The target is phosphoribosylformylglycinamidine synthase subunit PurS from a Dadabacteria bacterium.

Target sequence: MKQFSVKIEVKLKPVVLDPQGKAVLNALSGLGFSGVSDARVGKIVELTMEGASADEVGRKADEMCRKLLSNPVIEDSSVEITEK

Starting nanobody, numbered sequentially along the chain: DVQLVESGGGLVQAGGSLRVSCAASGRTSILARYGWFRQAPGKEREFVAAINRYTDSTYYADSVKGRFTISRDSAKNTVYLQMNSLKPEDTAVYYCAADGRYHVSNYDPESLYNYWGQGTQVTVSS

All structures and binding outcomes here are computed predictions, not experimental measurements.

## Step 1: positions 54, 100 and 102

With valine in place of Tyr54, isoleucine in place of Gly100 and glutamine in place of Tyr102, the modelled interface deteriorates sharply. In the parent (the best design so far), Tyr54 of CDR2 rests on the target's Ala54, Asp55, Gly58 and Ile81, while Tyr102 of CDR3 covers the target's Asp62 and Val79. The variant has no reliable pose. Losing both rings is a likely cause, though no mutation is tested alone.

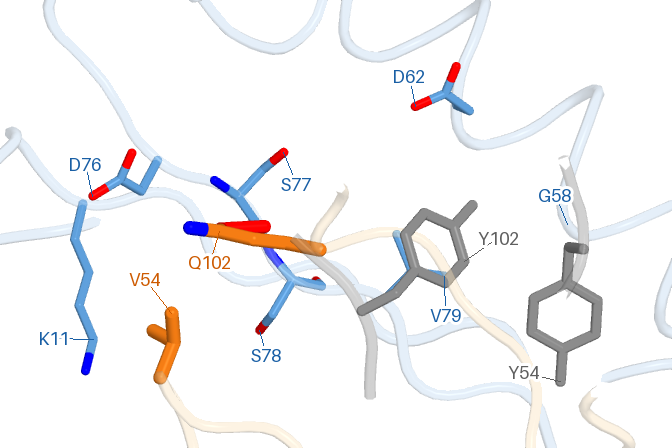
Gln102 and Val54 with target Gly58, Asp62 and Val79; old side chains are gray, new ones orange and target residues blue. These views use one predicted model apiece and draw its polar contacts as dashes; a bond that most other predictions lack is treated as absent in the text.

## Step 2: positions 55, 101 and 107

Tyrosine in place of Thr55, phenylalanine in place of Arg101 and arginine in place of Tyr107 give a large predicted loss. The original residues lie against the target's Arg59 and Asp62, Val79 and Glu80, and Pro14 and Asp76, respectively. The model cannot place the variant with confidence, so the cause stays open.

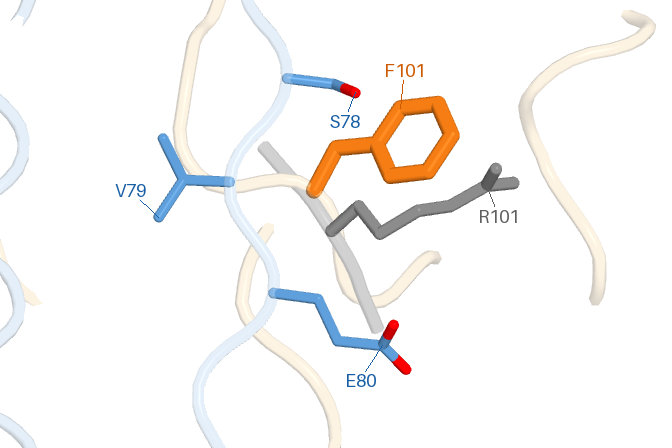
Phe101, laid onto the parent's pose, with target Ser78, Val79 and Glu80.

## Step 3: positions 54 and 102

Histidine in place of Tyr54 and glutamate in place of Tyr102 come out far behind in the prediction. Again no dependable pose emerges. Glutamate would bring negative charge close to the target's Asp62, and histidine offers less packing surface than tyrosine; either could matter.

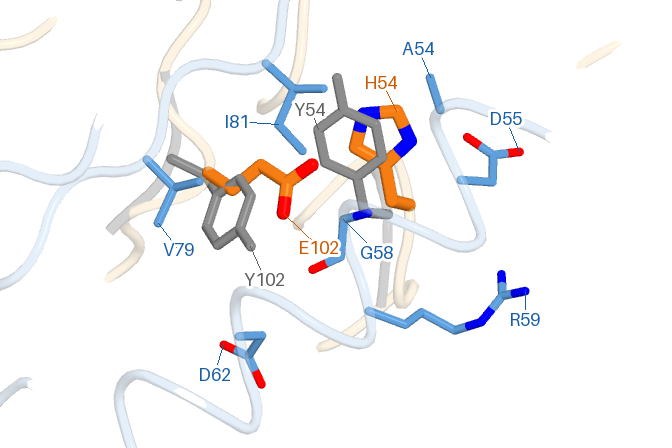
Glu102 and His54, laid onto the parent's pose, with target Asp55, Asp62 and Val79.

## Step 4: positions 100 and 101

Lysine in place of both Gly100 and Arg101 is predicted to improve binding. Gly100 only grazed the target, whereas Lys100 forms a salt bridge with its Glu80. Arg101 lay against the target's Val79 and Glu80; Lys101 keeps the Glu80 contact and pairs with Glu9. Binder residues 103 to 105 also gain hydrogen bonds to the target's Asp76. Positive charge appears to suit these acidic strands, and both lysines are carried forward.

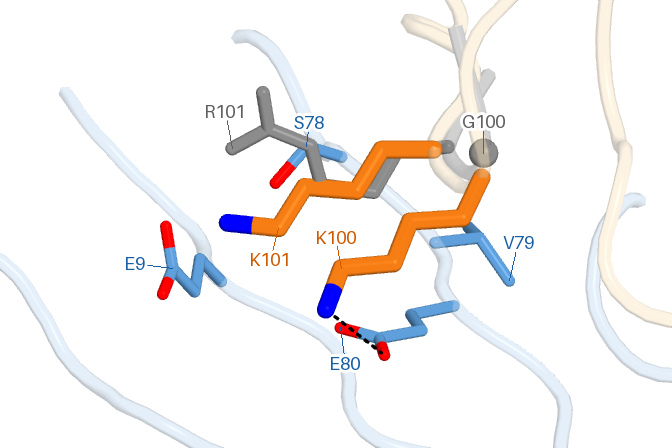
Lys100 and Lys101 with target Glu9 and Glu80.

## Step 5: positions 103, 104 and 106

Arginine in place of His103, leucine in place of Val104 and glycine in place of Asn106 leave the prediction essentially unchanged. Arg103 trades histidine's hydrogen bond to the target's Asp76 for a salt bridge, and Leu104 adds contact with the target's Cys65. The binder's Ser105 loses a backbone hydrogen bond to Asp76, while position 106 stays out of contact. Gains and losses may cancel, and the parent is kept.

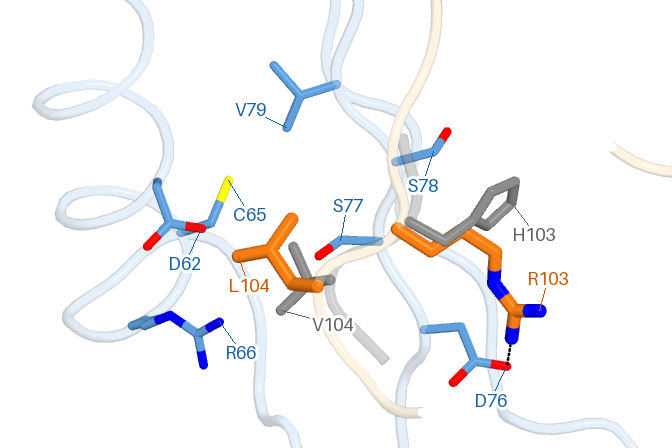
Leu104 and Arg103 with target Cys65, Arg66 and Asp76.

## Step 6: position 104

With alanine in place of Val104, the modelled interface deteriorates severely. Valine nestles against the target's helical Arg66 and strand residue Ser77, pairing with the Ser77 backbone. Alanine could make the same backbone bond, yet no credible pose remains, suggesting that this spot needs more hydrophobic bulk than a methyl group.

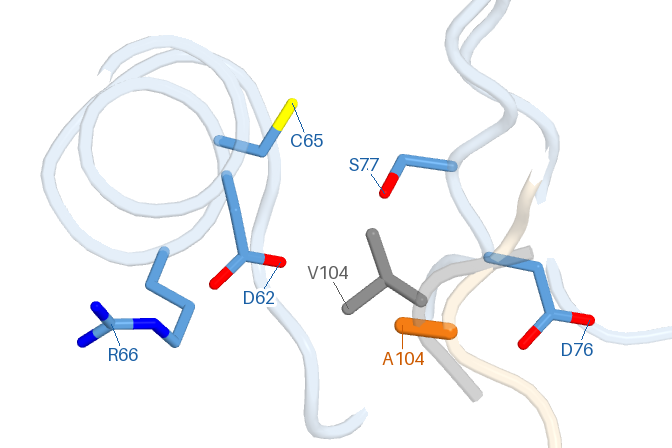
Ala104 with target Cys65, Arg66 and Ser77.

## Step 7: positions 57, 103 and 104

Aspartate in place of Ser57, arginine in place of His103 and leucine in place of Val104 produce a predicted loss. Position 57, previously out of contact, gains a salt bridge to the target's Arg66, and Arg103 gains one to Asp76. However, Leu104 packs only against Arg66, and the binder's Ser105 loses its backbone bond to Asp76. Extra charge pairs do not guarantee a better prediction.

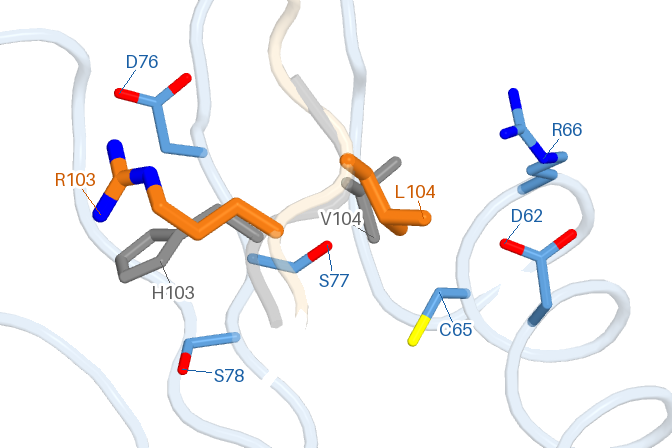
Leu104 and Arg103 with target Arg66, Asp76 and Ser77.

## Step 8: position 30

Arginine in place of Ile30 brings a large predicted gain. This CDR1 position had no stable contact and now just brushes the target's Glu80, while the binder's Val104 shifts a backbone hydrogen bond from the target's Asp76 to Arg66. Such small changes hardly explain the result, though longer-range attraction to the acidic surface may contribute. Arg30 is carried forward.

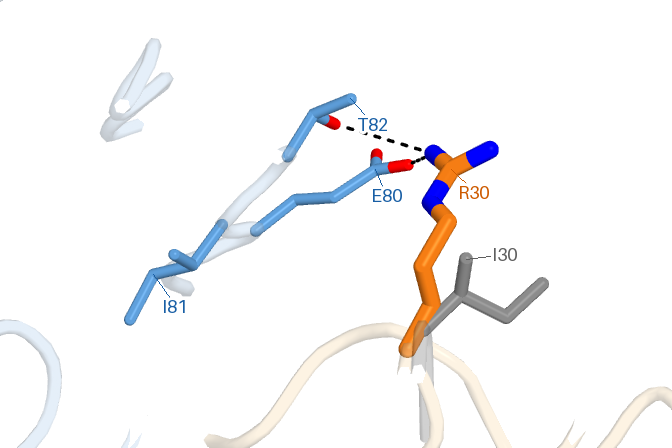
Arg30 with target Glu80, Ile81 and Thr82.

## Step 9: position 104

On its own, leucine in place of Val104 is predicted to impair binding. Leucine touches the same target residues, Cys65, Arg66 and Ser77, but loses the backbone bond to Arg66. The binder's Tyr102 also loses its hydrogen bonds to the backbone of the target's Gly58 and Asp62, and Thr55 leaves the target's Arg59. In this parent, the longer side chain may nudge its neighbours out of position.

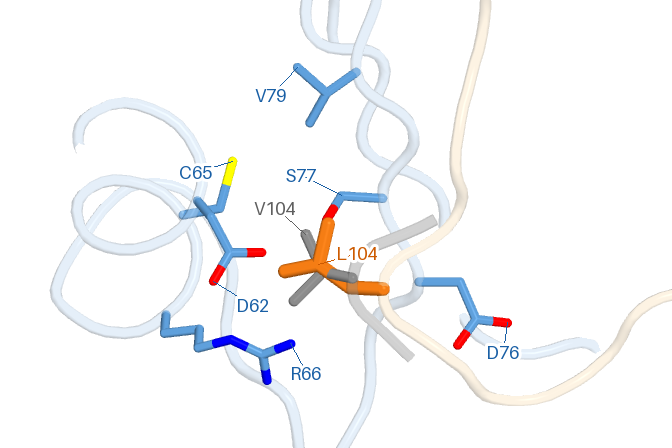
Leu104 with target Cys65, Arg66 and Ser77.

## Step 10: positions 32 and 104

Glycine in place of Ala32, together with leucine in place of Val104, comes out well behind in the prediction. Leu104 no longer packs against the target's Cys65 or Ser77, and the binder's Thr55 and Tyr102 lose packing on the target helix. Position 32 makes no lasting contact, but the loss exceeds that with leucine alone, so glycine may loosen CDR1.

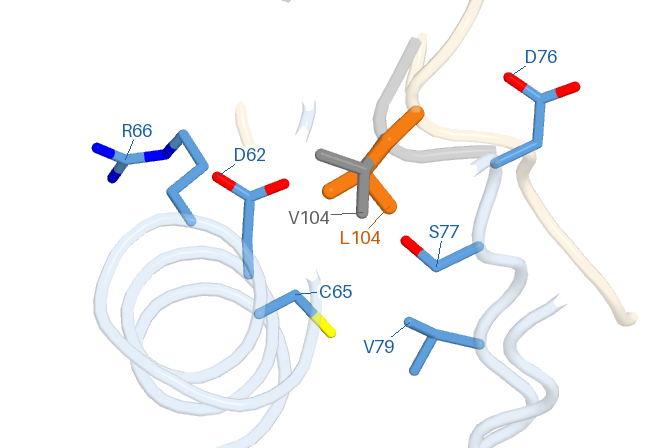
Leu104 with target Asp62, Cys65 and Arg66.

## Step 11: positions 103, 104 and 112

Arginine in place of His103, leucine in place of Val104 and asparagine in place of Leu112 cause a steep predicted loss. Arg103 stays on the target's Ser78 but loses histidine's bond to Asp76, this time without a salt bridge. Leu104 gives up the target's Cys65 and the backbone bond to Arg66. Position 112 is out of contact, so any effect there is presumably indirect.

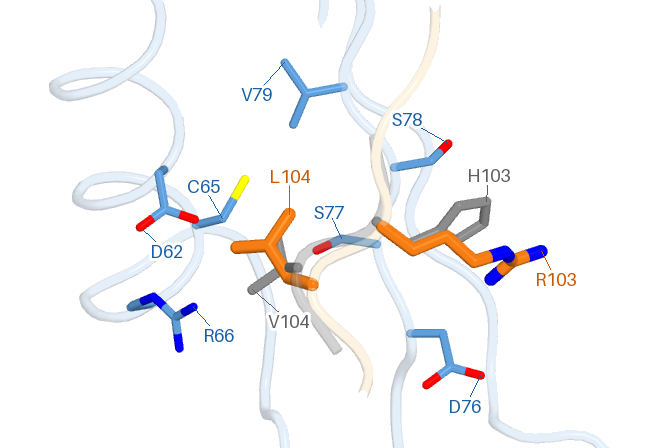
Leu104 and Arg103 with target Arg66, Asp76 and Ser78.

## Step 12: positions 53 and 54

Glutamate in place of Arg53 and glutamine in place of Tyr54 are predicted to impair binding greatly. No convincing pose is found. Arg53 formed a salt bridge with the target's Asp55, which glutamate would be expected to repel, and glutamine lacks the ring that lay across the target helix.

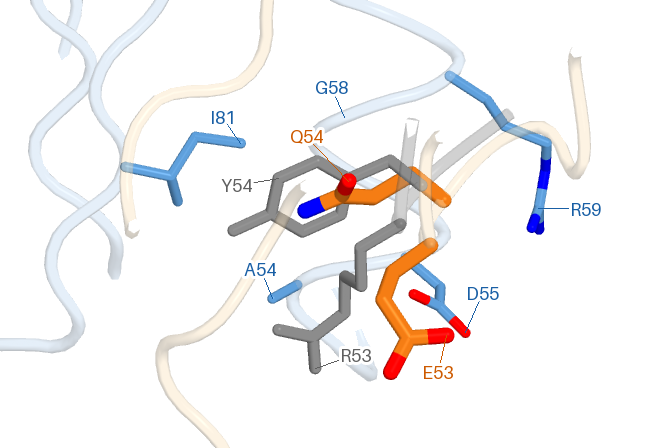
Gln54 and Glu53 with target Ala54, Asp55 and Ile81.

## Step 13: positions 30, 101 and 105

With asparagine in place of Arg30, histidine in place of Lys101 and alanine in place of Ser105, the design falls far behind in the prediction. Its pose is uncertain. The mutations remove positive charges near the target's Glu80 and Glu9, along with the hydroxyl that bonded to its Asp76. The charge loss fits steps 4 and 8, but is not isolated.

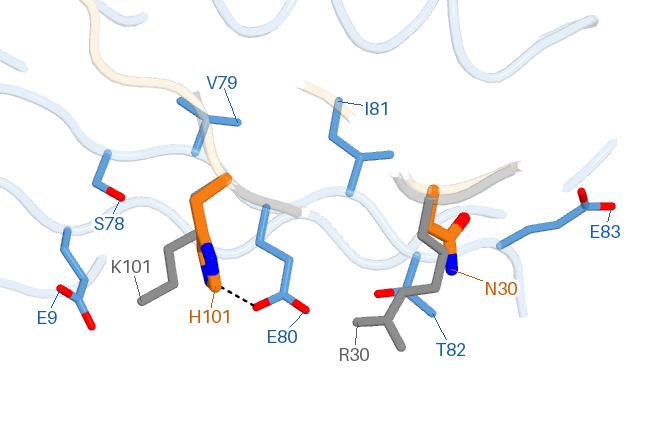
His101 and Asn30 with target Glu9 and Glu80.

## Step 14: positions 30, 102 and 104

Threonine in place of Arg30 and leucine in place of both Tyr102 and Val104 yield a major predicted loss. Thr30 does not reach the target's Glu80. Leu102 keeps its backbone pairing with the target's Val79 but loses the tyrosine's packing and side-chain hydrogen bonds. New contacts from the binder's Leu104 and Asn52 to the target's Asp62 apparently cannot compensate.

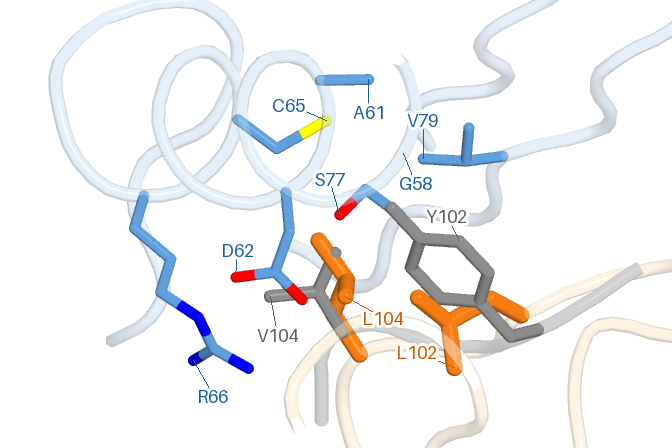
Leu102 and Leu104 with target Asp62, Arg66 and Val79.

## Step 15: positions 102, 104 and 112

With phenylalanine in place of Tyr102, leucine in place of Val104 and histidine in place of Leu112, the modelled interface improves. Phe102 lacks the hydroxyl that bonded to the target helix but preserves the packing on the target's Asp62 and Val79. Leu104 retains valine's packing, His112 makes no stable contact, and the binder's Ser105 loses its bond to the target's Asp76.

The contacts do not explain the gain. Leucine may fit better beside a ring that has no hydrogen bonds to maintain, but His112 could also contribute. All three are carried forward.

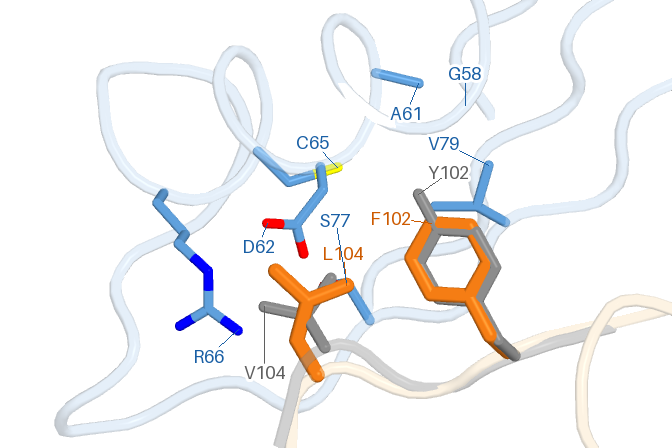
Phe102 and Leu104 with target Asp62, Cys65, Arg66 and Val79.

## Step 16: positions 32, 56 and 110

Glycine in place of Ala32, leucine in place of Asp56 and alanine in place of Glu110 come out behind in the prediction. None holds a contact before or after, and the binder's Lys101 even gains packing on the target's Val79. As in step 10, glycine's flexibility is a possible cause.

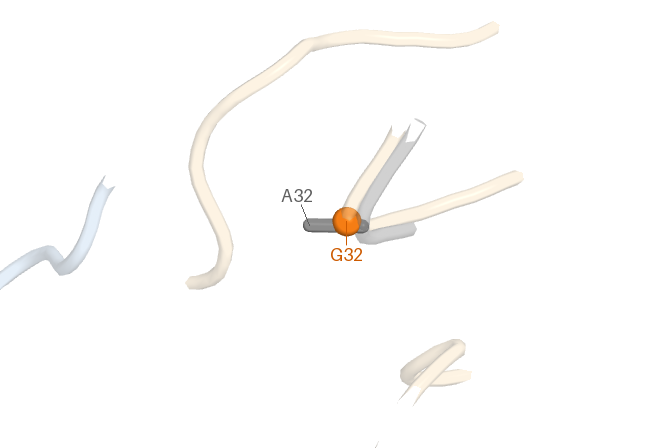
Gly32, with no target residue close enough to draw.

## Step 17: positions 33, 56 and 114

Glutamate in place of Arg33, leucine in place of Asp56 and serine in place of Asn114 give a predicted gain. These positions also lack steady contacts, so the effect is probably indirect. Lys101 gains packing on the target's Val79 and Glu80, and Ser105 on its Asp76, while Leu104 loses packing on its Ser77. All three mutations are carried forward, with none individually credited.

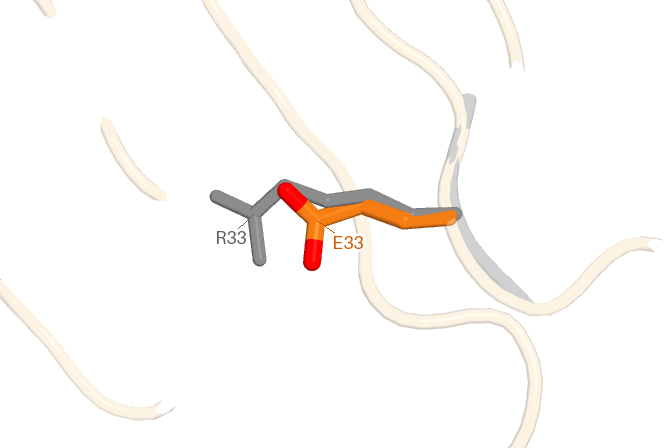
Glu33, with no target residue close enough to draw.

## Step 18: positions 55 and 104

With glycine in place of Thr55 and asparagine in place of Leu104, the modelled interface deteriorates drastically. Gly55 loses threonine's hold on the target's Arg59 and Asp62. Asn104 exchanges packing on the target's Cys65 and Arg66 for hydrogen bonds to Asp62 and Ser77. Polar bonds seem a poor substitute for the packing lost at these two positions.

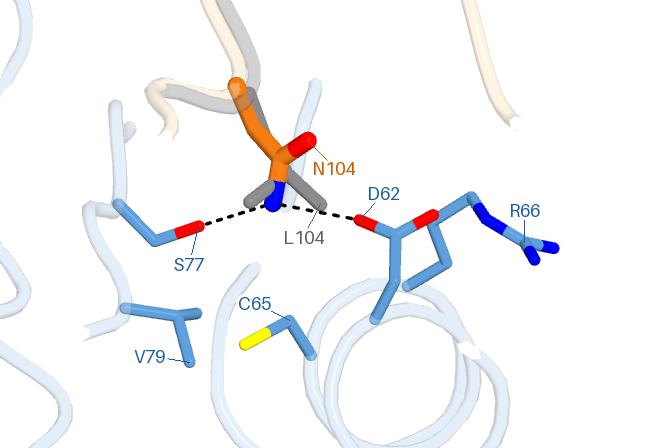
Asn104 with target Asp62, Cys65, Arg66 and Ser77.

## The best design and what the target wants

The step 17 design is the best overall, with a confidently modelled interface and predicted binding far better than the start's.

Final sequence: DVQLVESGGGLVQAGGSLRVSCAASGRTSRLAEYGWFRQAPGKEREFVAAINRYTLSTYYADSVKGRFTISRDSAKNTVYLQMNSLKPEDTAVYYCAADKKFHLSNYDPESHYSYWGQGTQVTVSS

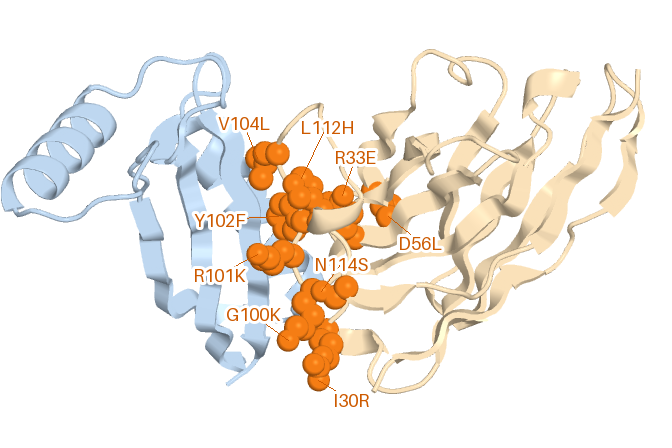
The final complex, with the target pale blue, the binder pale orange and side chains that differ from the start as orange spheres.

The predictions favor a CDR3 that pairs backbone to backbone with the target's Val79 and Ser77, through binder positions 102 and 104. Position 102 does best with an aromatic ring, whose hydroxyl appears dispensable. Position 104 wants a branched hydrophobic side chain against the target's Cys65 and Arg66: valine, or leucine when accompanied by Phe102 and His112.

In CDR2, the predictions favor keeping Arg53 opposite the target's Asp55, with Tyr54 and Thr55 lying on the target helix. They also favor positive side chains at binder positions 30, 100 and 101, near the target's Glu9 and Glu80, although the lysine salt bridges do not persist in the final model.

Avoid alanine at binder position 104. On the weaker evidence of combined mutations, also avoid asparagine there, loss of the rings at 54 and 102, acidic residues at 53 and 102, and glycine at 32 or 55.